# Interface edits in a minibinder against a tetratricopeptide repeat protein

The target was a tetratricopeptide repeat protein from Actinomycetes.

Target sequence: MGAIAGAEQLLTDQLRLLGADHSDTLINRGNLAAWRGDSGDPAGAVAACEQLLADQLRILGPDHPDTLKVRANLAMSRGQVGDPAGAVAAFEQLLVDRGRILGPEHPSTALTRKHLAHWQRRVPPR

Starting binder: MKEELLDLIQDEDEAEEARELFDEVDEDNDEDSLFRLFRFLEQDPGLSDEDIEAFEEFIEEFMDNQ

Modelled complex:
């Protein structure tokens, strides 16, 4: 029941023992952000993903698969707070980048197409 | 099928999360439940590319069946 509280305590310990730039610390921050979004706090997920993305761009670079995963979570969280057009734009860019970096048939690229279609259906017609 | 996919997740806490997400799809049968499964696939570092592909195929078949 307290998965978020447990992950927050683990994050505190990771920051002390491993440091902010350690891969395990970054992974836990991503999981915590996703859990907040799934638990009915998509605005909190947006904020966490924005902070994590800035750090992962600095630490891992823009083409790192983990950085791309955070971009996907940020896009999903923006859609959840009521910006499906913003989610579509973000997933369109992510699809191009994942296709270039990982390949057009990579499972993560295929997953990006599914996210894009989901949010496209939620954009009001114009 | 679902049980075989859940067995691919070796971390017990992550497998339980996935099981709960699949149970939500069975109970609610709506796009929000399916969206949480797709989100899980993005964030779970314990799944290989092959495991992600297997989950994607299963979710597509489930959506086609309603």
């Amino acid at each position: 029941m307290g998965a978020i509280a447990g992950a927050e305590q683990l994050l505190t310990d990771q920051l002390r023992l491993l440091g902010a730039d350690h891969s395990d610390t970054l992974i836990n921050r991503g999981n915590l952000a996703a859990w907040r979004g799934d638990s009915g706090d998509p605005a909190g997920a947006v904020a966490a993903c924005e902070q994590l993305l800035a750090d992962q761009l600095r630490i891992l670079g823009p083409d790192h698969p983990d950085t791309l995963k955070v971009r996907a979570n940020l896009a999903m969280s923006r859609g959840q707070v009521g910006d499906p057009a913003g989610a579509v734009a973000a997933f369109e860019q992510l699809l191009v980048d994942r296709g270039r970096i990982l390949g057009p048939e990579h499972p993560s690229t295929a997953l990006t197409r599914k996210h894009l279609a989901h949010w496209q259906r939620r954009v009001p017609p114009r | 099928m679902k049980e075989e996919l859940l067995d691919l997740i070796q971390d017990e806490d992550e497998a339980e999360e996935a099981r709960e997400l699949f149970d939500e799809v069975d109970e609610d049968n709506d796009e929000d439940s399916l969206f949480r499964l797709f989100r899980f696939l993005e964030q779970d570092p314990g799944l290989s590319d092959e495991d992600i592909e297997a989950f994607e195929e299963f979710i597509e078949e489930f959506m086609d069946n309603q």

Every structure and binding outcome described here was computed, not measured.

1. The first candidate changed binder Phe38 to Leu, Gln43 to Leu and Glu53 to Gln. On the target, the phenylalanine had touched Leu111, Lys114 and His115, the glutamine Ala34, and the glutamate Pro107. Predicted binding was stronger, and this became the template, the design receiving subsequent edits. Binder Leu43 met target Asn73 and Met76, perhaps improving nonpolar packing, although no edit was isolated.

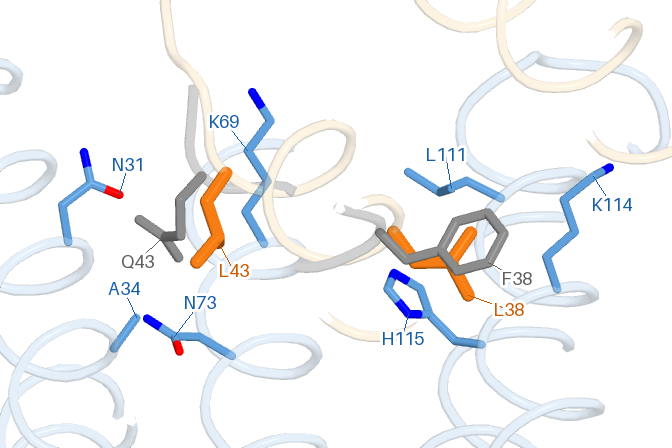
Gln43 to Leu and Phe38 to Leu (old side chains gray, new orange), with target Ala34, Asn73 and His115 (blue). Each close-up shows one of several predicted models, with close polar atoms joined by dashes; the text counts only contacts that most of the models share.

2. Binder Glu31 to Ala and Phe35 to Ile replaced a salt bridge partner of target Arg121 and a ring lying against target Met76, Gln80, His118 and Trp119. Predicted affinity fell. The bridge disappeared and isoleucine missed Met76, so lost charge pairing or reduced packing may have been responsible.

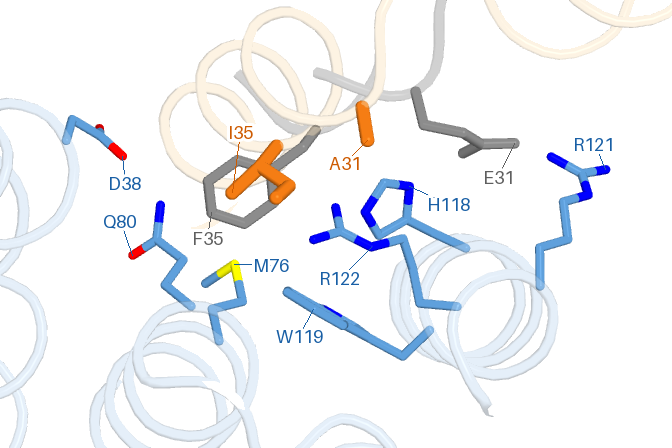
Phe35 to Ile and Glu31 to Ala, with target Met76, His118 and Arg121.

3. Binder Phe35 to Trp altered the same ring, alongside Leu38 to Lys and Glu60 to Pro, both at positions contacting target Lys114. The predicted effect was strongly negative. No reliable binding arrangement emerged; crowding by tryptophan, repulsion between lysines and helix disruption by proline were all plausible.

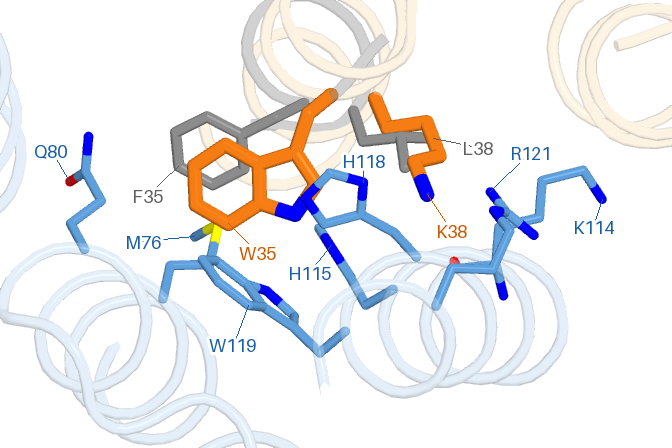
Phe35 to Trp and Leu38 to Lys, overlaid on the earlier pose, with target Met76, Lys114 and His118.

4. Binder Ile52 to Leu changed a neighbor of target Pro107, and Met63 to Phe a residue without a steady partner. The pair was predicted to stabilize the complex and was carried forward. Leucine additionally reached target Leu111, while phenylalanine only grazed target Arg121, suggesting, without proving, that the leucine's hydrophobic fit mattered more.

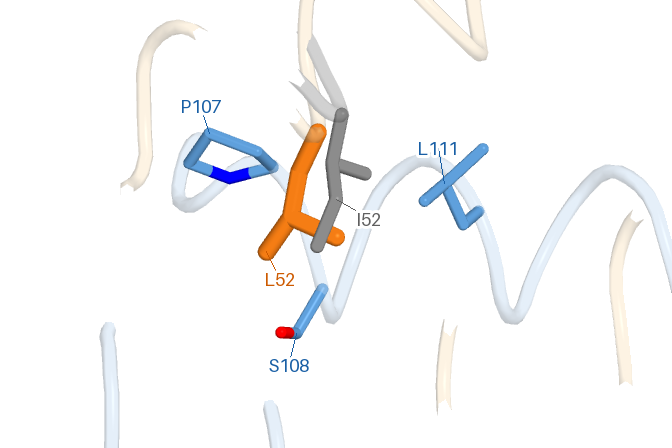
Ile52 to Leu, with target Pro107, Ser108 and Leu111.

5. This candidate combined binder Glu42 to Gln, Leu52 to Val and Glu60 to Ala. The original residues had, respectively, hydrogen-bonded to target His115, rested against target Pro107 and Leu111, and paired with target Lys114. Predicted binding was far weaker. The binder could not be placed confidently, possibly because it had lost both acidic partners and hydrophobic reach.

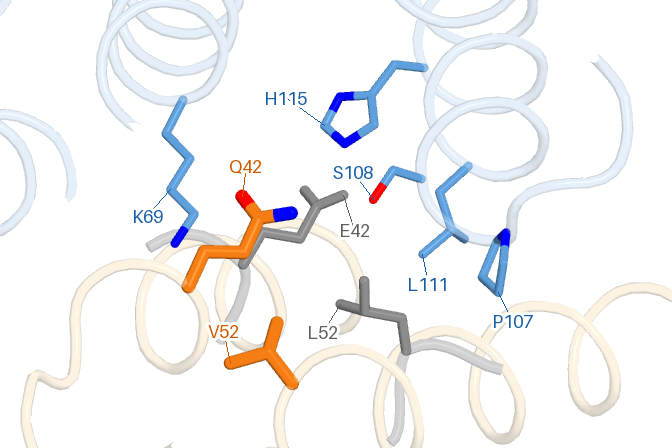
Glu42 to Gln and Leu52 to Val, with target Pro107, Leu111 and His115.

6. Binder Phe35 to Tyr modified a ring that now lay against target Lys114, His115 and His118, while Phe40 to Val removed one touching target Trp35. Predicted affinity was essentially unchanged, and the template was retained. Tyrosine kept its neighbors and hydrogen-bonded to the Lys114 backbone; valine scarcely reached Trp35. The edits may have been neutral or offset each other.

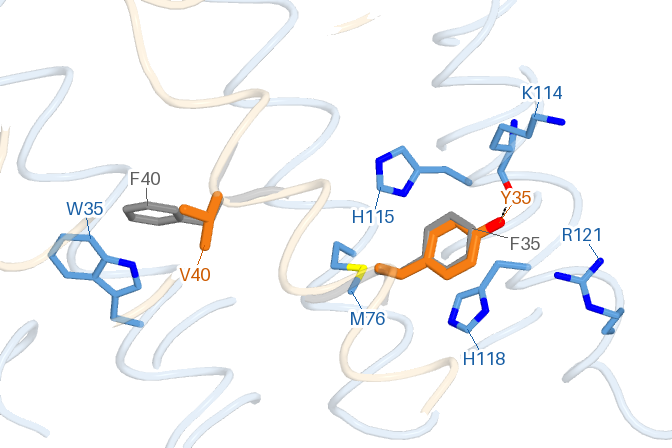
Phe35 to Tyr and Phe40 to Val, with target Trp35, Lys114 and His118.

7. Binder Leu43 to Gln and Ile59 to Leu affected contacts with target Asn73 and Lys114, respectively. They were predicted to impair binding severely. Glutamine returned to target Ala34, and binder Leu59 and Phe35 both lacked contact with Lys114. This fitted a preference for leucine at position 43, although either edit could have disturbed the packing.

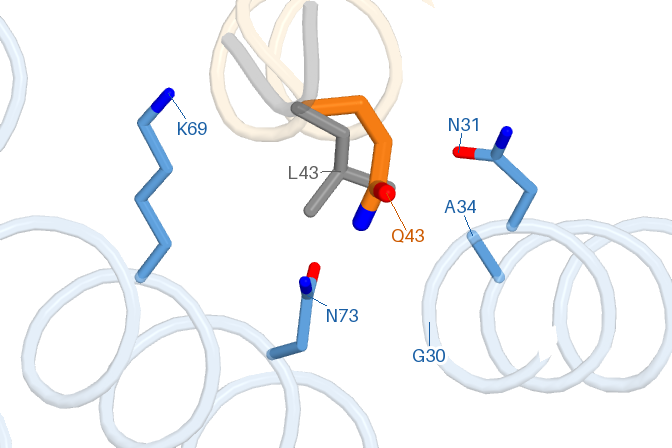
Leu43 to Gln, with target Ala34 and Asn73.

8. Binder Arg39 to Glu was paired with Asp49 to Glu. The arginine had formed a salt bridge with target Asp38 and hydrogen bonds with target Asn73, Ser77 and Gln80; the aspartate had bonded to target His106. Predicted affinity fell sharply. No dependable pose remained, most plausibly because an acid facing Asp38 replaced attraction with repulsion.

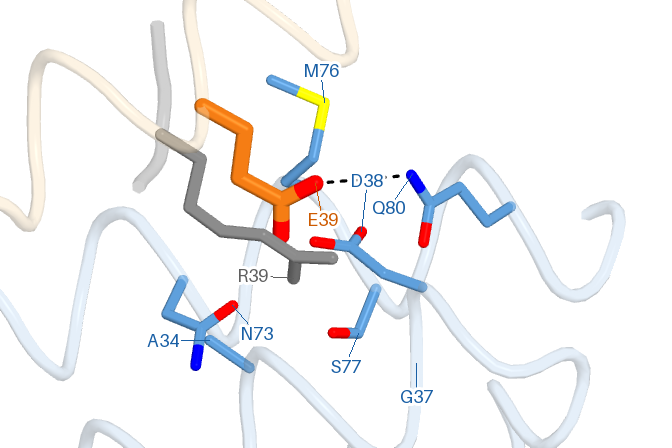
Arg39 to Glu, with target Asp38, Asn73, Ser77 and Gln80.

9. Binder Asp32 to Asn and Glu42 to Tyr replaced acids that had engaged target Arg122 and His115, respectively. The edits were predicted to destabilize the complex greatly. The resulting geometry was uncertain, but asparagine could not retain a salt bridge, and tyrosine may have been too bulky.

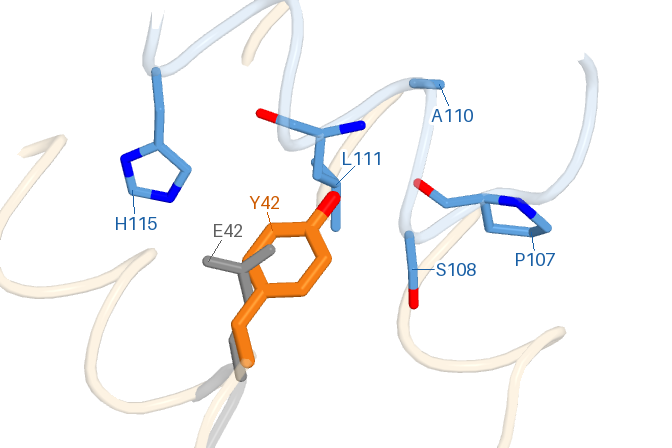
Glu42 to Tyr, overlaid on the earlier pose, with target Leu111 and His115.

10. Binder Asp49 to His altered the hydrogen bond partner of target His106, and Phe63 to Leu a marginal contact with target Arg121. Predicted binding was weaker. Histidine stayed against target His106 and Pro107 without the bond, and leucine found no steady partner. Either loss could have contributed.

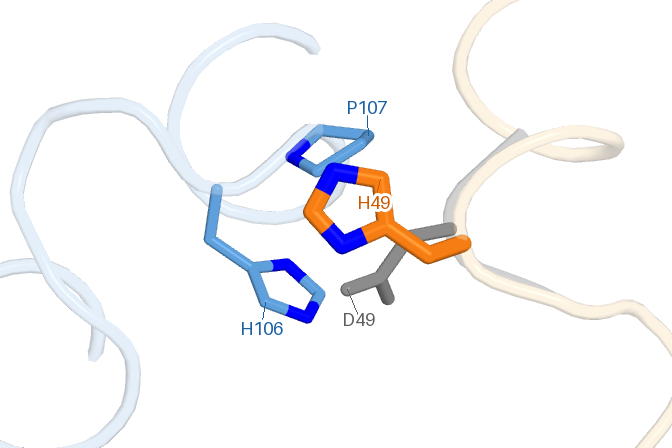
Asp49 to His, with target His106 and Pro107.

11. Binder Asp32 to Glu lengthened the acid paired with target Arg122, while Leu38 to Pro replaced a side chain against target Leu111 and His115. The predicted effect was heavily negative, leaving no trustworthy pose. Proline was the likelier cause, since it interrupts backbone hydrogen bonding within a helix.

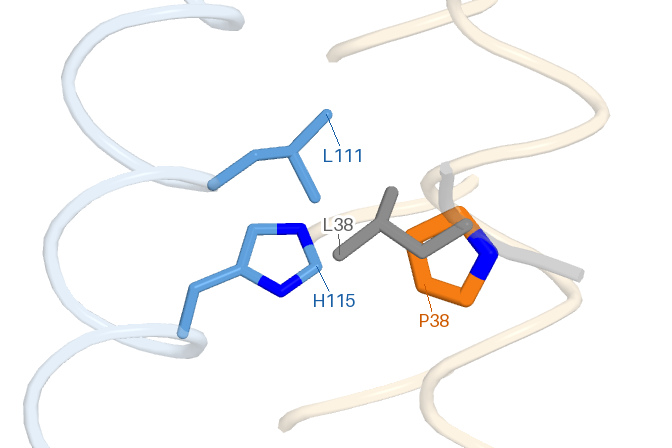
Leu38 to Pro, with target Leu111 and His115.

12. Binder Gln10 to Lys, in a loop without steady target contact, accompanied Phe40 to Val, beside target Trp35. Predicted affinity rose, and the candidate became the template. Neither new residue consistently touched the target, but binder Glu31 gained a salt bridge with target Arg122, and binder Asp13 reached target Ala3. The benefit was presumably indirect and could not be assigned to either edit.

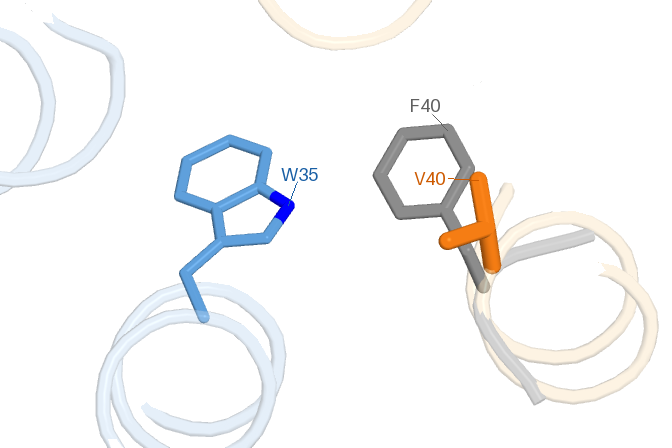
Phe40 to Val, with target Trp35.

13. Binder Glu14 to Gln, Phe35 to Trp and Arg39 to Glu changed, respectively, a faint contact with target Trp35, the ring against target His118 and the polar network around target Asp38. Predicted binding was much weaker. The binder's placement was unresolved; charge reversal was again suspect, although tryptophan had also appeared in an earlier unfavorable candidate.

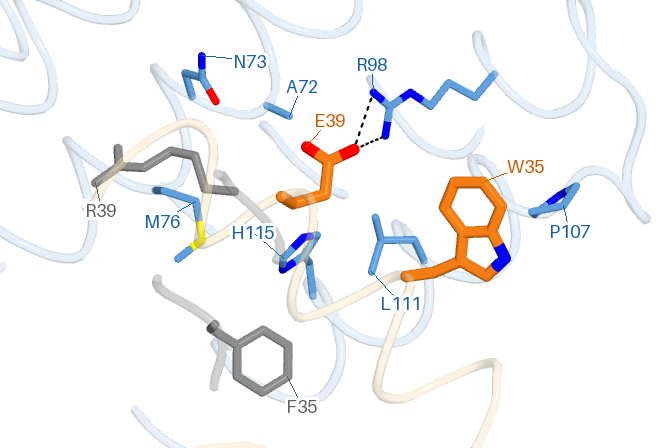
Arg39 to Glu and Phe35 to Trp, with target Asn73, Met76 and His115.

14. Binder Asp13 to Ile changed a neighbor of target Ala3, and Glu31 to Asn an acid bonded to target His118, Arg121 and Arg122. A large fall in predicted affinity followed. Isoleucine still touched Ala3, whereas asparagine only brushed His118, pointing to the lost arginine salt bridges as the probable cause.

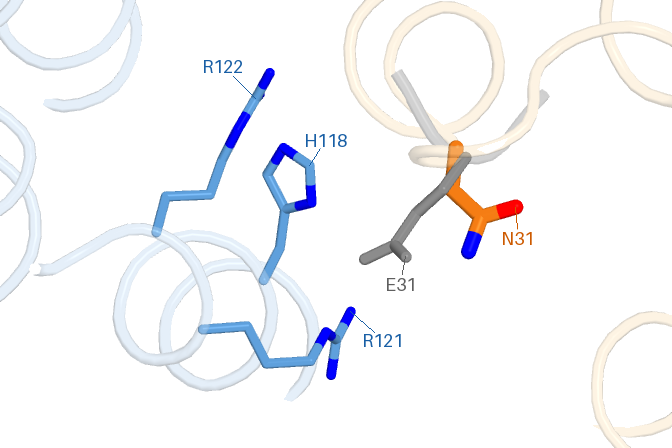
Glu31 to Asn, with target His118, Arg121 and Arg122.

15. Binder Arg36 to Glu and Leu43 to Arg replaced a salt bridge partner of target Asp38 and a side chain against target Asn73. Together they were predicted to impair binding markedly. No clear pose was obtained; glutamate may have repelled Asp38, and arginine may have fitted the leucine's site poorly.

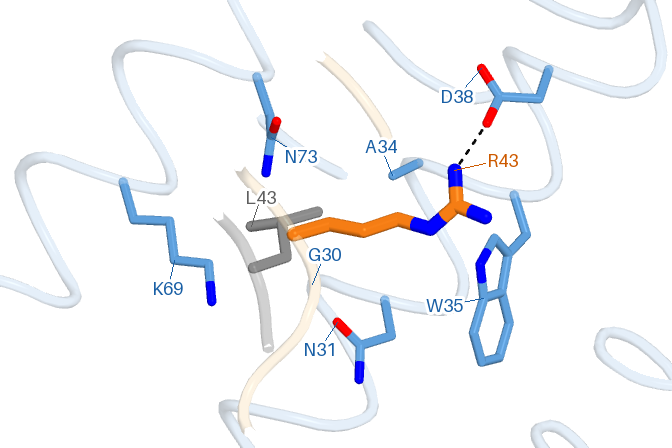
Leu43 to Arg, with target Ala34, Lys69 and Asn73.

16. Binder Phe35 to Tyr, against target Lys114, His115 and His118, was combined with Leu43 to Arg, against target Asn73. Predicted affinity dropped steeply, and the binder had no reliable position. Because tyrosine had been tolerated in candidate 6, the long, charged arginine was the more likely cause.

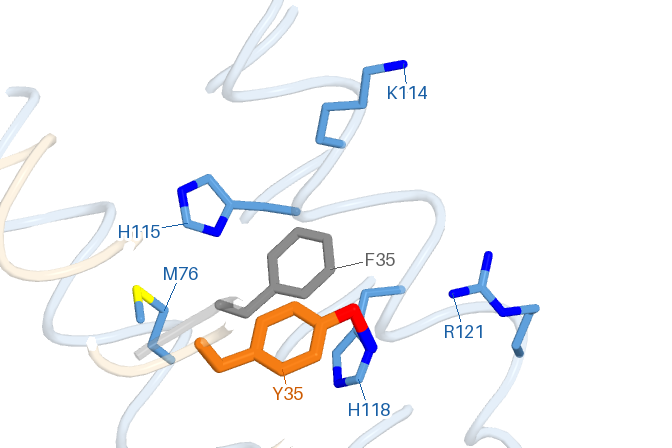
Phe35 to Tyr, with target Lys114, His115 and His118.

17. Binder Glu31 to Ser, Arg36 to Met and Glu56 to Asn altered residues contacting, in turn, target Arg121 and Arg122, Asp38, and Leu111. The edits were predicted to destabilize the complex substantially. Serine hydrogen-bonded to Arg122, methionine touched Asp38, and asparagine bonded to the backbone of target Pro107. These neutral contacts apparently could not replace the salt bridges.

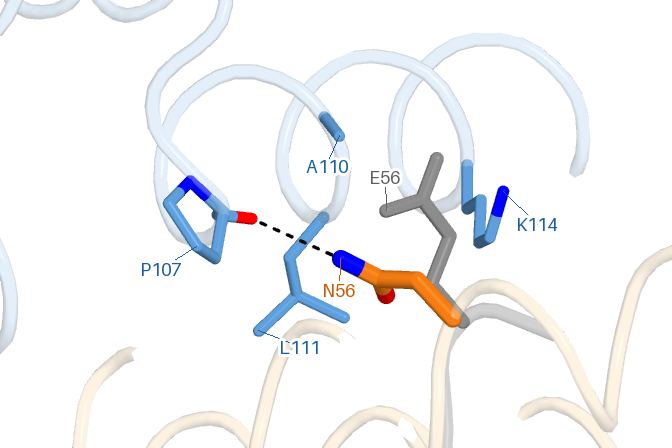
Glu56 to Asn, with target Pro107, Leu111 and Lys114.

Candidate 12 was the best design overall, with a confidently modelled interface and far stronger predicted binding than the start. It carried Gln10 to Lys, Phe38 to Leu, Phe40 to Val, Gln43 to Leu, Ile52 to Leu, Glu53 to Gln and Met63 to Phe.

Final binder: MKEELLDLIKDEDEAEEARELFDEVDEDNDEDSLFRLLRVLELDPGLSDEDLQAFEEFIEEFFDNQ

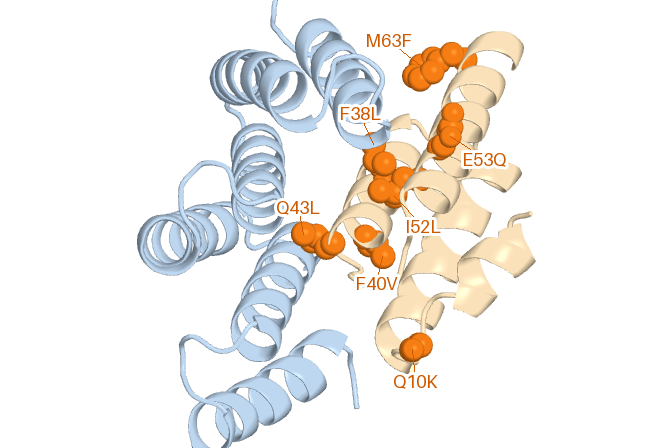
The final complex, with the target pale blue, the binder pale orange and side chains differing from the start as orange spheres.

The predictions favored complementary charges: acids at binder positions 31 and 32 facing target Arg121 and Arg122, an acid at 60 facing target Lys114, and arginines at 36 and 39 facing target Asp38. Binder Glu42 and Asp49 supplied hydrogen bonds to target His115 and His106. For packing, the preferred binder residues were phenylalanine, or possibly tyrosine, at 35 and leucines at 38, 43 and 52, covering target Asn73 and the helix from Leu111 to His118. The predictions argued against neutralizing or reversing the paired charges, placing arginine at binder position 43, or putting proline in the contacting helices. Since edits always came in groups, each individual preference remained an inference.